Paired replacements in a minibinder against a Corynebacterium alpha/beta hydrolase

The target is an alpha/beta hydrolase family protein from Corynebacterium, or possibly one domain of it.

Target sequence: MPIHRNYARYGAETVFYHNLTEFCAAPLCTNSEHTGMLSGVHAIGFGNQADHRMLEVLVENRNAATTVVVFHAAVDPSKTSLPVFIGRQFTETLDANLVFVSDPALQYGAGIGWCAGTKDLALQKDLVSAISVVQDSIPEAEHLVFFGASAGGFAALYYAHQFPGSLAVVANPQTNIEAYHPGPVQTYRDKCFSGTELSDAGIAFDINPIYAAEFPCHVIYLQNAQDDFHIEHHLKPWQKAVQNYPDRWRLHVDDWGPGHAPVPPAILTGILGFAAFVNGSWTEVFADEMFN

Starting binder sequence: MKEFTNKEKSIIRWPVYLLRRMIKRLKELKAQDPDDPANKKEIRRVREFIRVLIEILRDVFGDDNMDDFEELILSIL

Predicted structure:
Amino acid sequence: MPIHRNYARYGAETVFYHNLTEFCAAPLCTNSEHTGMLSGVHAIGFGNQADHRMLEVLVENRNAATTVVVFHAAVDPSKTSLPVFIGRQFTETLDANLVFVSDPALQYGAGIGWCAGTKDLALQKDLVSAISVVQDSIPEAEHLVFFGASAGGFAALYYAHQFPGSLAVVANPQTNIEAYHPGPVQTYRDKCFSGTELSDAGIAFDINPIYAAEFPCHVIYLQNAQDDFHIEHHLKPWQKAVQNYPDRWRLHVDDWGPGHAPVPPAILTGILGFAAFVNGSWTEVFADEMFN
Amino acid sequence: MKEFTNKEKSIIRWPVYLLRRMIKRLKELKAQDPDDPANKKEIRRVREFIRVLIEILRDVFGDDNMDDFEELILSIL
Repeated sequence: MPIHRNYARYGAETVFYHNLTEFCAAPLCTNSEHTGMLSGVHAIGFGNQADHRMLEVLVENRNAATTVVVFHAAVDPSKTSLPVFIGRQFTETLDANLVFVSDPALQYGAGIGWCAGTKDLALQKDLVSAISVVQDSIPEAEHLVFFGASAGGFAALYYAHQFPGSLAVVANPQTNIEAYHPGPVQTYRDKCFSGTELSDAGIAFDINPIYAAEFPCHVIYLQNAQDDFHIEHHLKPWQKAVQNYPDRWRLHVDDWGPGHAPVPPAILTGILGFAAFVNGSWTEVFADEMFN
Repeated sequence: MKEFTNKEKSIIRWPVYLLRRMIKRLKELKAQDPDDPANKKEIRRVREFIRVLIEILRDVFGDDNMDDFEELILSIL
């Protein structure tokens, strides 16, 4: 399916790389305004060049101690131009560097991909490398926060686990791709893996056993009280899986409306702002009255 | 004061709590050595976060409720 790309939509410079190796080796800006990774869209080629497939991230280098990595949720591929960077509204005022990730699964015609990868891209490995390059390039950057809602919440949980000492802030997340609605899961398998079962696709599709074995980060779990599907099929299995790690995470359940209602942007700005303010002291966030 | 819905109360509760906490912290920092560079840096960081929290609250109240917003801010500061 041909994909509309509109890099000008974000009003930022775009840098193109042939592949991840070129991105990791690229020279850094050293002037007084842009020490480290250049702010803008970074488009990293992968797979067959004739397909013009790109891993796309939007970097905002603010010379801050904390970097917030933002994952989007499901989108309608018929109504969306690429790349997709969601969350700029509630991150505008953060004292943090920002990395917005556009899920490459969208280029295959899937509406949801959990930033888990495709048959042509070992994303769960390659995005860890890309995030590491960005973080290491910014001299002040010491802490990582991963944010996402729904499918982006799954991504935030997965990638926070790959960066010990990080924080994940997740809203109504899926914790197991196979426990999501069968239609979207089938479409993801068909479009991104030629119908291969997720257990054979070489991806981590279930967060629960990963966190049960080791919990090397901290998690703030935001849950809409009326989202019965995600409570039953995602939150409850998570609670069982991490029962041995009560000090590594906090749950906040509140009523933001019927069904899969989003966390209000004002709350997200406040939580992420405080997370950036505490400079890696995540237990200070956990001591907040809102979680106890 | 404006009569808030339960959703509005939920949204402002956390920013209000943090704002009170940051105002208290700012007063404590101002009582410390004014020439200490680490203290000056922390005061600046706290002031910037206070500005963020105030902006969150302003956005929740909106233009039609600015008197109530100003009353709330004055009660905290």

All structures and binding effects here are model predictions, so experiments might show something different.

The first mutant is K7A+F49L. In the binder, Lys7 (helix 1) grazes target Trp256, while Phe49 (helix 2) rests on target Gly273, Phe274 and Phe277. Our calculations indicate that the pair strongly disfavors complex formation. No reliable pose emerges, although leucine plausibly covers this aromatic patch less well than a phenyl ring. The starting binder remains the parent sequence, which changes only when a mutant improves on it.

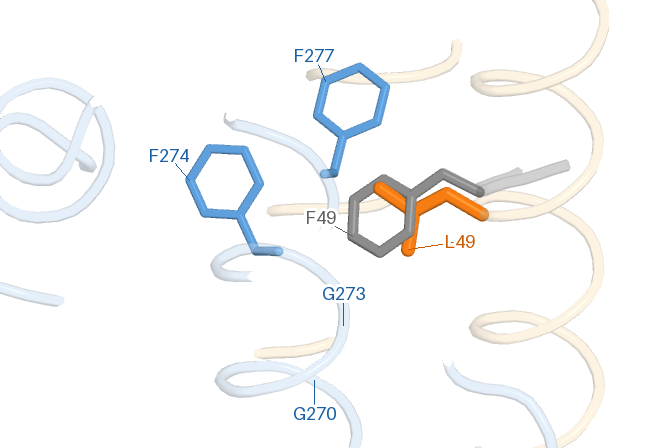
F49L beside target Gly270, Gly273, Phe274 and Phe277, with the old side chain gray, the new one orange and target residues blue. Dashes in these pictures mark polar contacts in a single prediction; the description keeps to bonds found in a majority of the models.

K7A+R25K alters Lys7 and another helix 1 residue, Arg25, which brushes target Phe277. One would expect this mutant to bind more weakly than the parent sequence. Ala7 just reaches target Asp255 and Lys25 settles on Phe277, but binder Trp14 and Tyr17 stop packing against target Asp288. Those losses may outweigh the gains.

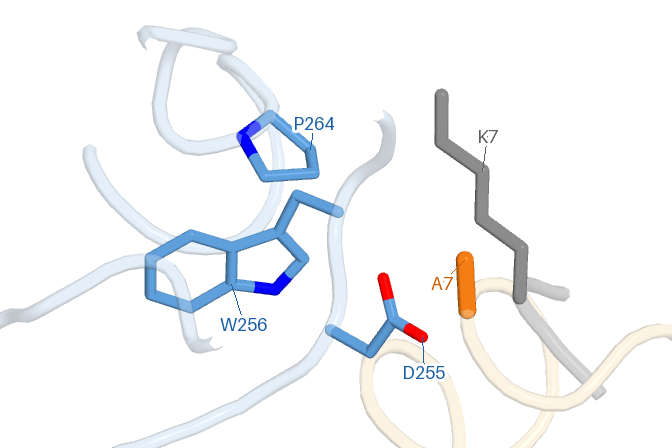
K7A beside target Asp255, Trp256 and Pro264.

K7A+E42Q pairs the same lysine replacement with one at binder Glu42, a helix 2 residue at the edge of target Phe277. All told, the mutant is predicted to bind far more weakly. Both new residues make only marginal contact. Binder Arg45 gains a salt bridge to target Asp95, but Trp14 loses packing on target Gly270 and Asp288, and Tyr17 on target Glu289, suggesting that helix 1 is less well seated.

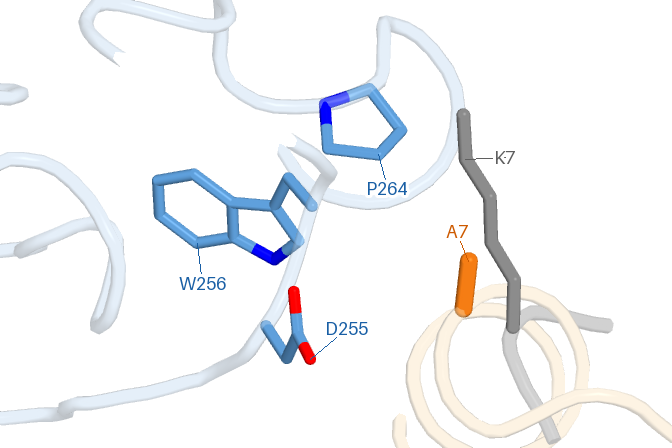
K7A, from the mutant with E42Q, beside target Asp255, Trp256 and Pro264.

K7A+I11T changes Lys7 together with binder Ile11, which lies against target Pro264 one helical turn away. With both introduced, the computed verdict for binding is impairment. Ala7 has no lasting contact, and Thr11 only skims target Pro264, Ala266 and Ile267. A smaller, more polar side chain probably suits this nonpolar surface poorly, though K7A may share the blame.

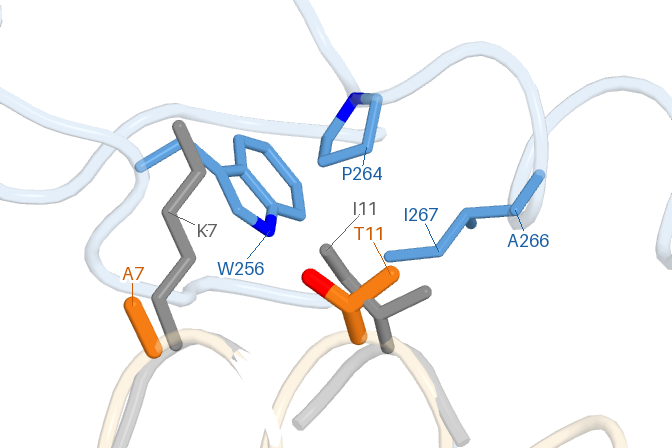
I11T and K7A beside target Trp256, Pro264, Ala266 and Ile267.

E42Q+I56L replaces the peripheral Glu42 and binder Ile56, which packs against target Ala266 and Thr269 from helix 2. The prediction is a regression from the parent sequence. Both new residues keep the old partners, yet binder Phe49 loses target Phe277. A small shift of helix 2 could be responsible.

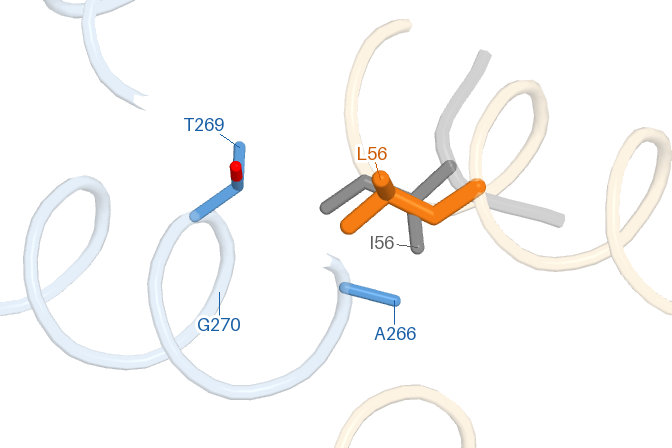
I56L beside target Ala266, Thr269 and Gly270.

In Y17N+R45F, the outgoing binder Tyr17 lies on target Asp288 and Glu289, while Arg45 packs on target Phe277 and hydrogen-bonds to its backbone. The calculations indicate that complex formation is heavily disfavored. They yield no trustworthy pose, but phenylalanine cannot donate arginine's hydrogen bond, and asparagine offers much less packing surface than tyrosine.

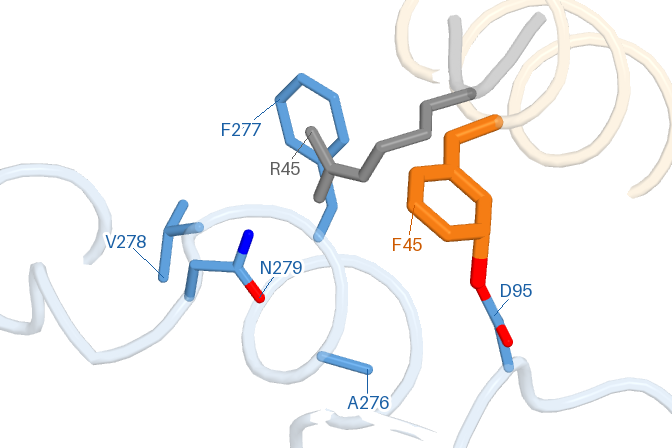
R45F beside target Asp95, Ala276, Phe277 and Asn279.

D64E+M66F changes a binder loop residue, Asp64, and a helix 3 residue, Met66, neither in steady contact with the target. One would expect weaker binding than for the parent sequence. The new residues also stay off the target, and binder Arg21 gains packing on target Phe274. The contacts do not explain the decline.

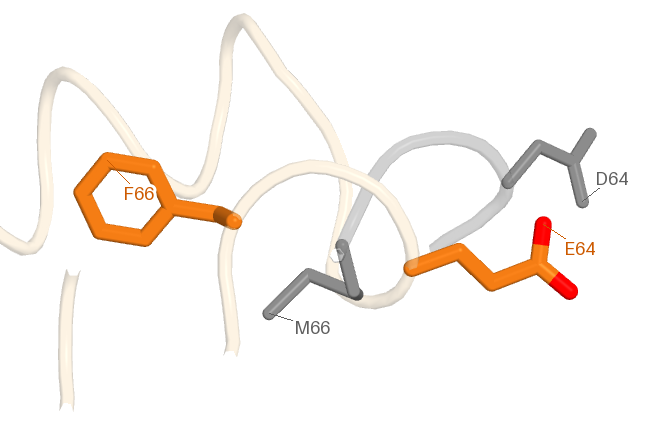
D64E and M66F, with the old binder superposed on the new pose and no target residue near enough to draw.

I11V+M22W alters binder Ile11, on target Pro264, and Met22, which meets target Phe277 from helix 1. Overall, the mutant is predicted to bind much more weakly. No dependable pose is found. Valine may fall short of the proline, or the rigid indole may crowd a space that flexible methionine fits.

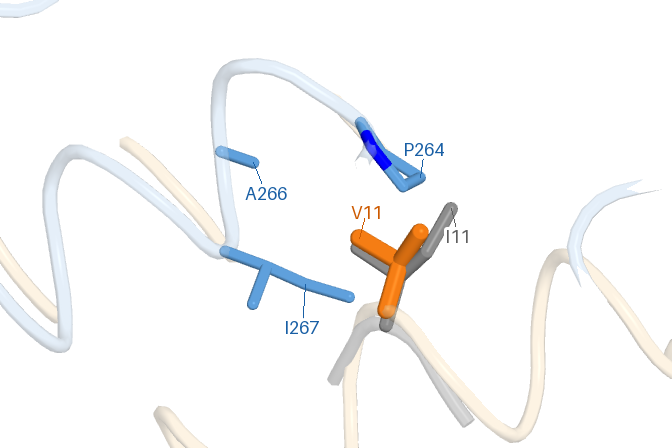
I11V beside target Pro264, Ala266 and Ile267.

S10V+F49L replaces binder Ser10, hydrogen-bonded to target Asp254, and Phe49, on target Gly273, Phe274 and Phe277. If these are introduced, modelled binding is impaired. Val10 touches Asp254 but has no hydroxyl to offer it, and Leu49 no longer reaches Phe274. Either loss could account for the result.

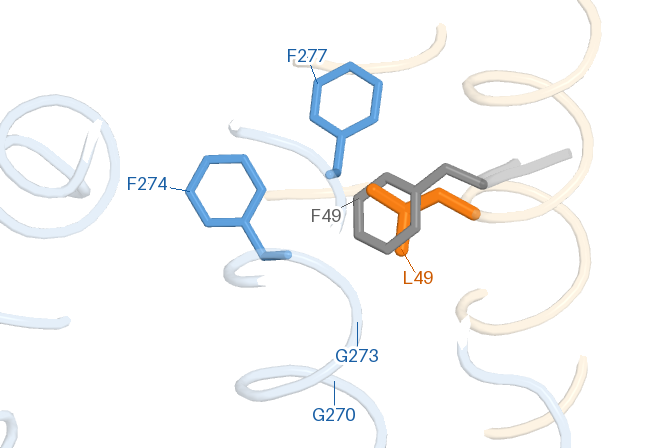
F49L, from the mutant with S10V, beside target Gly270, Gly273, Phe274 and Phe277.

V46A+E55Q changes two binder residues in helix 2: Val46, which leans on target Phe277, and Glu55, which has no steady partner. The prediction is a large improvement on the parent sequence. Ala46 still meets Phe277, and Gln55 stays clear of the target. Binder Trp14 trades packing on target Gly270 and Asp288 for Ile267 and His252, also hydrogen-bonding to the histidine, while Arg21 loses its salt bridge to target Glu284. The smaller alanine may let the helices settle differently, but its effect cannot be separated from the charge removed at position 55. Both replacements enter the parent sequence.

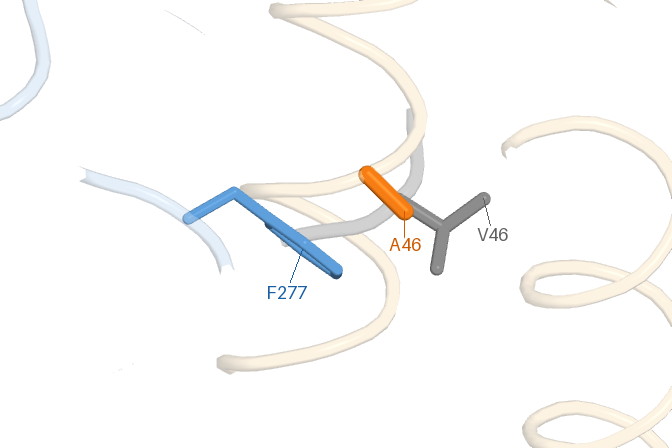
V46A beside target Phe277.

R25G+F49V is built on this new parent sequence, where binder Arg25 packs on target Phe277 and Phe49 covers target Gly270, Gly273 and Phe274. Our calculations indicate that the pair greatly disfavors the complex. No credible pose results. The target glycines leave a shallow surface that a ring can cover and valine probably cannot, while glycine at binder position 25 removes packing and may loosen helix 1.

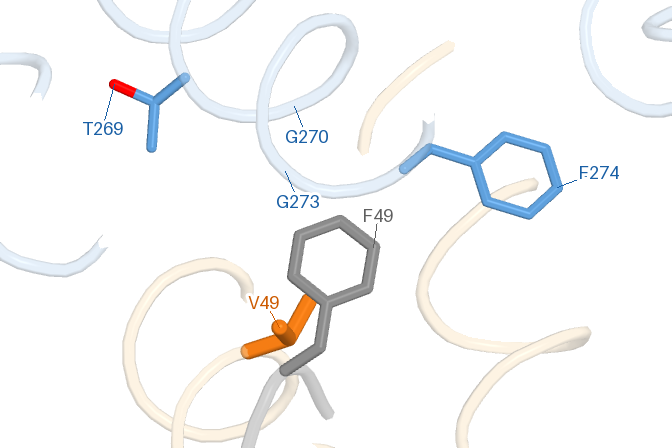
F49V beside target Thr269, Gly270, Gly273 and Phe274.

K7R+R45Y replaces binder Lys7, in light contact with target Asp255, Trp256 and Pro264, and Arg45. This arginine now forms a salt bridge with target Asp95, packs on Phe277, and hydrogen-bonds to Asn279 and the backbone of Ala276 and Phe277. One would expect far weaker binding from this mutant. Its pose is unresolved. Since K7R preserves charge, the likelier cause is tyrosine's inability to reproduce that polar network.

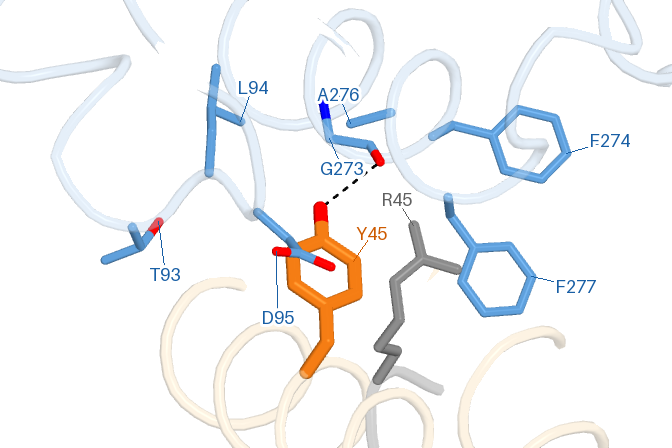
R45Y beside target Asp95, Ala276 and Phe277.

P15G+V16D changes binder Pro15 and Val16, helix 1 neighbors without stable target contacts. Taken together, the replacements are predicted to strengthen binding. Neither new residue engages the target steadily, but binder Ile11 gains packing on target Ala266. Removing a proline may relax the helix, although glycine is itself a poor helix former and Asp16 could also contribute. Both are carried into the parent sequence.

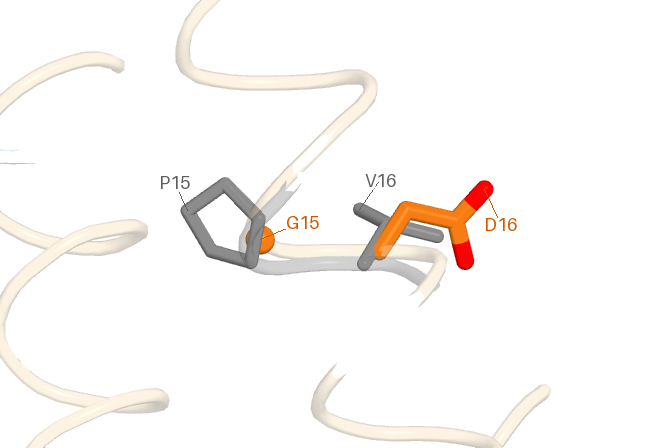
P15G and V16D, with no target residue close enough to draw.

I11G+R45W replaces binder Ile11, now on target Pro264, Ala266 and Ile267, and Arg45, bonded to target Asp95 and the backbone of Ala276 and Phe277. The computed verdict is severe impairment. Gly11 merely brushes Ile267, and Trp45 lies against Asp95 and Phe277 without the salt bridge or hydrogen bonds. New contacts from helix 1 apparently cannot make up for weakening both sites.

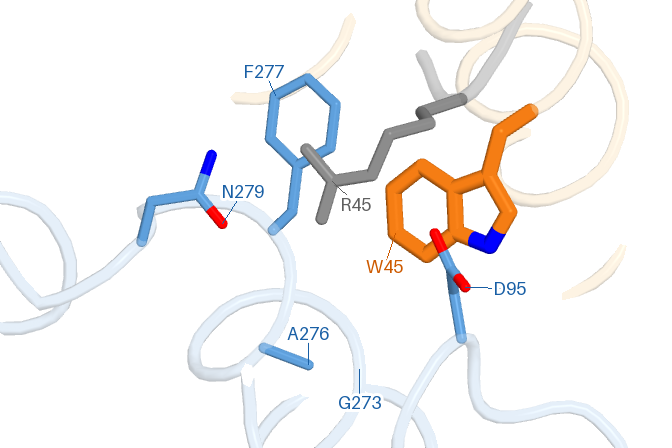
R45W beside target Asp95, Ala276, Phe277 and Asn279.

M22Y+A46M enlarges binder Met22, on target Phe274 and Phe277, and Ala46, also on Phe277. The modelled result is a steep regression from the parent sequence. Tyr22 adds hydrogen bonds to the backbone of target Gly270 and Phe274, and Met46 keeps Phe277. However, binder Arg25 loses its packing on Phe277, Arg45 its backbone bond there, and Ile11 its contact with target Ala266. Extra bulk around Phe277 probably displaces these residues.

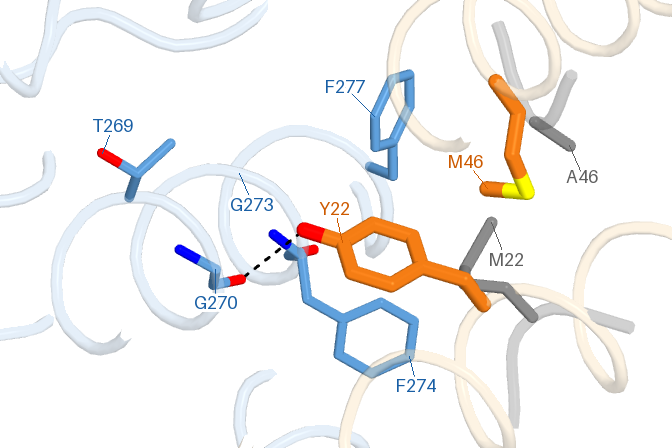
M22Y and A46M beside target Gly270, Gly273, Phe274 and Phe277.

Y17W+R25I changes binder Tyr17, which lies across target Ala287, Glu289 and Met290, and Arg25, on target Phe277. Our calculations indicate that the pair is roughly neutral toward complex formation. Both new residues keep the old partners and add target Phe274, suggesting that these positions tolerate other side chains that preserve packing. The parent sequence is retained.

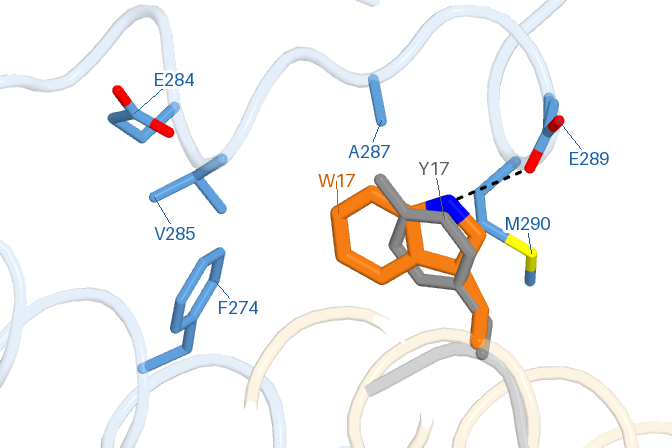
Y17W beside target Phe274, Ala287, Glu289 and Met290.

N6L+L53F replaces binder Asn6, which hydrogen-bonds to target Asp255 from helix 1, and Leu53, which grazes target Gly270 from helix 2. One would expect this mutant to bind less tightly than the parent sequence. Leu6 touches Asp255 without the hydrogen bond. Phe53 packs on Gly270, but binder Phe49 loses that contact and Ile11 loses target Ala266. The missing bond and competition between the rings are both plausible causes.

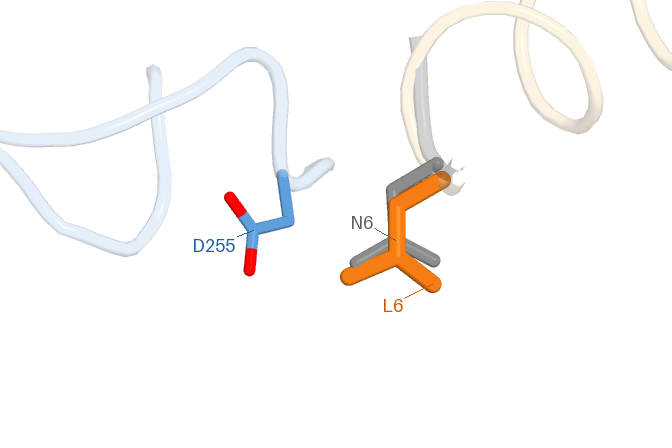
N6L beside target Asp255.

The best design carries P15G+V16D+V46A+E55Q. It is predicted to bind far better than the starting binder, and its interface is modelled with confidence.

Final binder sequence: MKEFTNKEKSIIRWGDYLLRRMIKRLKELKAQDPDDPANKKEIRRAREFIRVLIQILRDVFGDDNMDDFEELILSIL

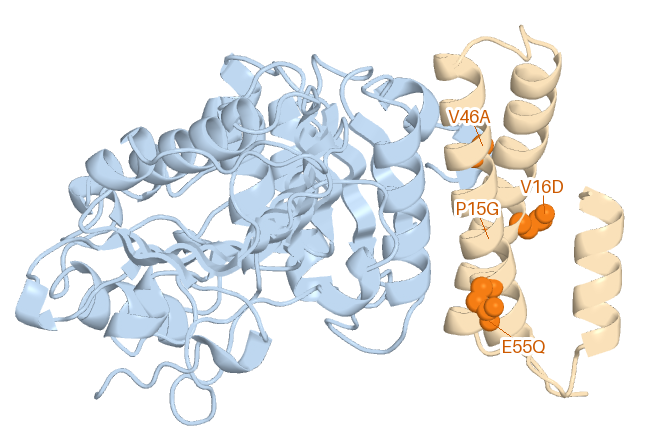
The final complex, with the target pale blue, the binder pale orange and side chains that differ from the start as orange spheres.

The predictions favor a binder whose first two helices cover the largely nonpolar target helix spanning Ala266 to Phe277, although paired replacements make each position's preference an inference. On the binder, they favor an aromatic ring at 49 over the target glycines and Phe274, isoleucines at 11 and 56 near target Ala266, and flexible Met22 with small Ala46 beside target Phe277. Trp14, never replaced, sits against target His252, Ile267, Ile271, Met290 and Phe291. Positions 17 and 25 appear more permissive, provided they still pack.

Around this core, the predictions favor polar binder residues facing the target's aspartates: Asn6 at Asp255, Ser10 and Arg13 at Asp254, and Arg45 at Asp95 and the backbone of Ala276 and Phe277. Every mutant that changes Lys7 also fares worse. The changes to avoid are shrinking binder positions 11 or 49, placing an aromatic residue at 45, making 6 or 10 nonpolar, and crowding target Phe277 from 22 or 46.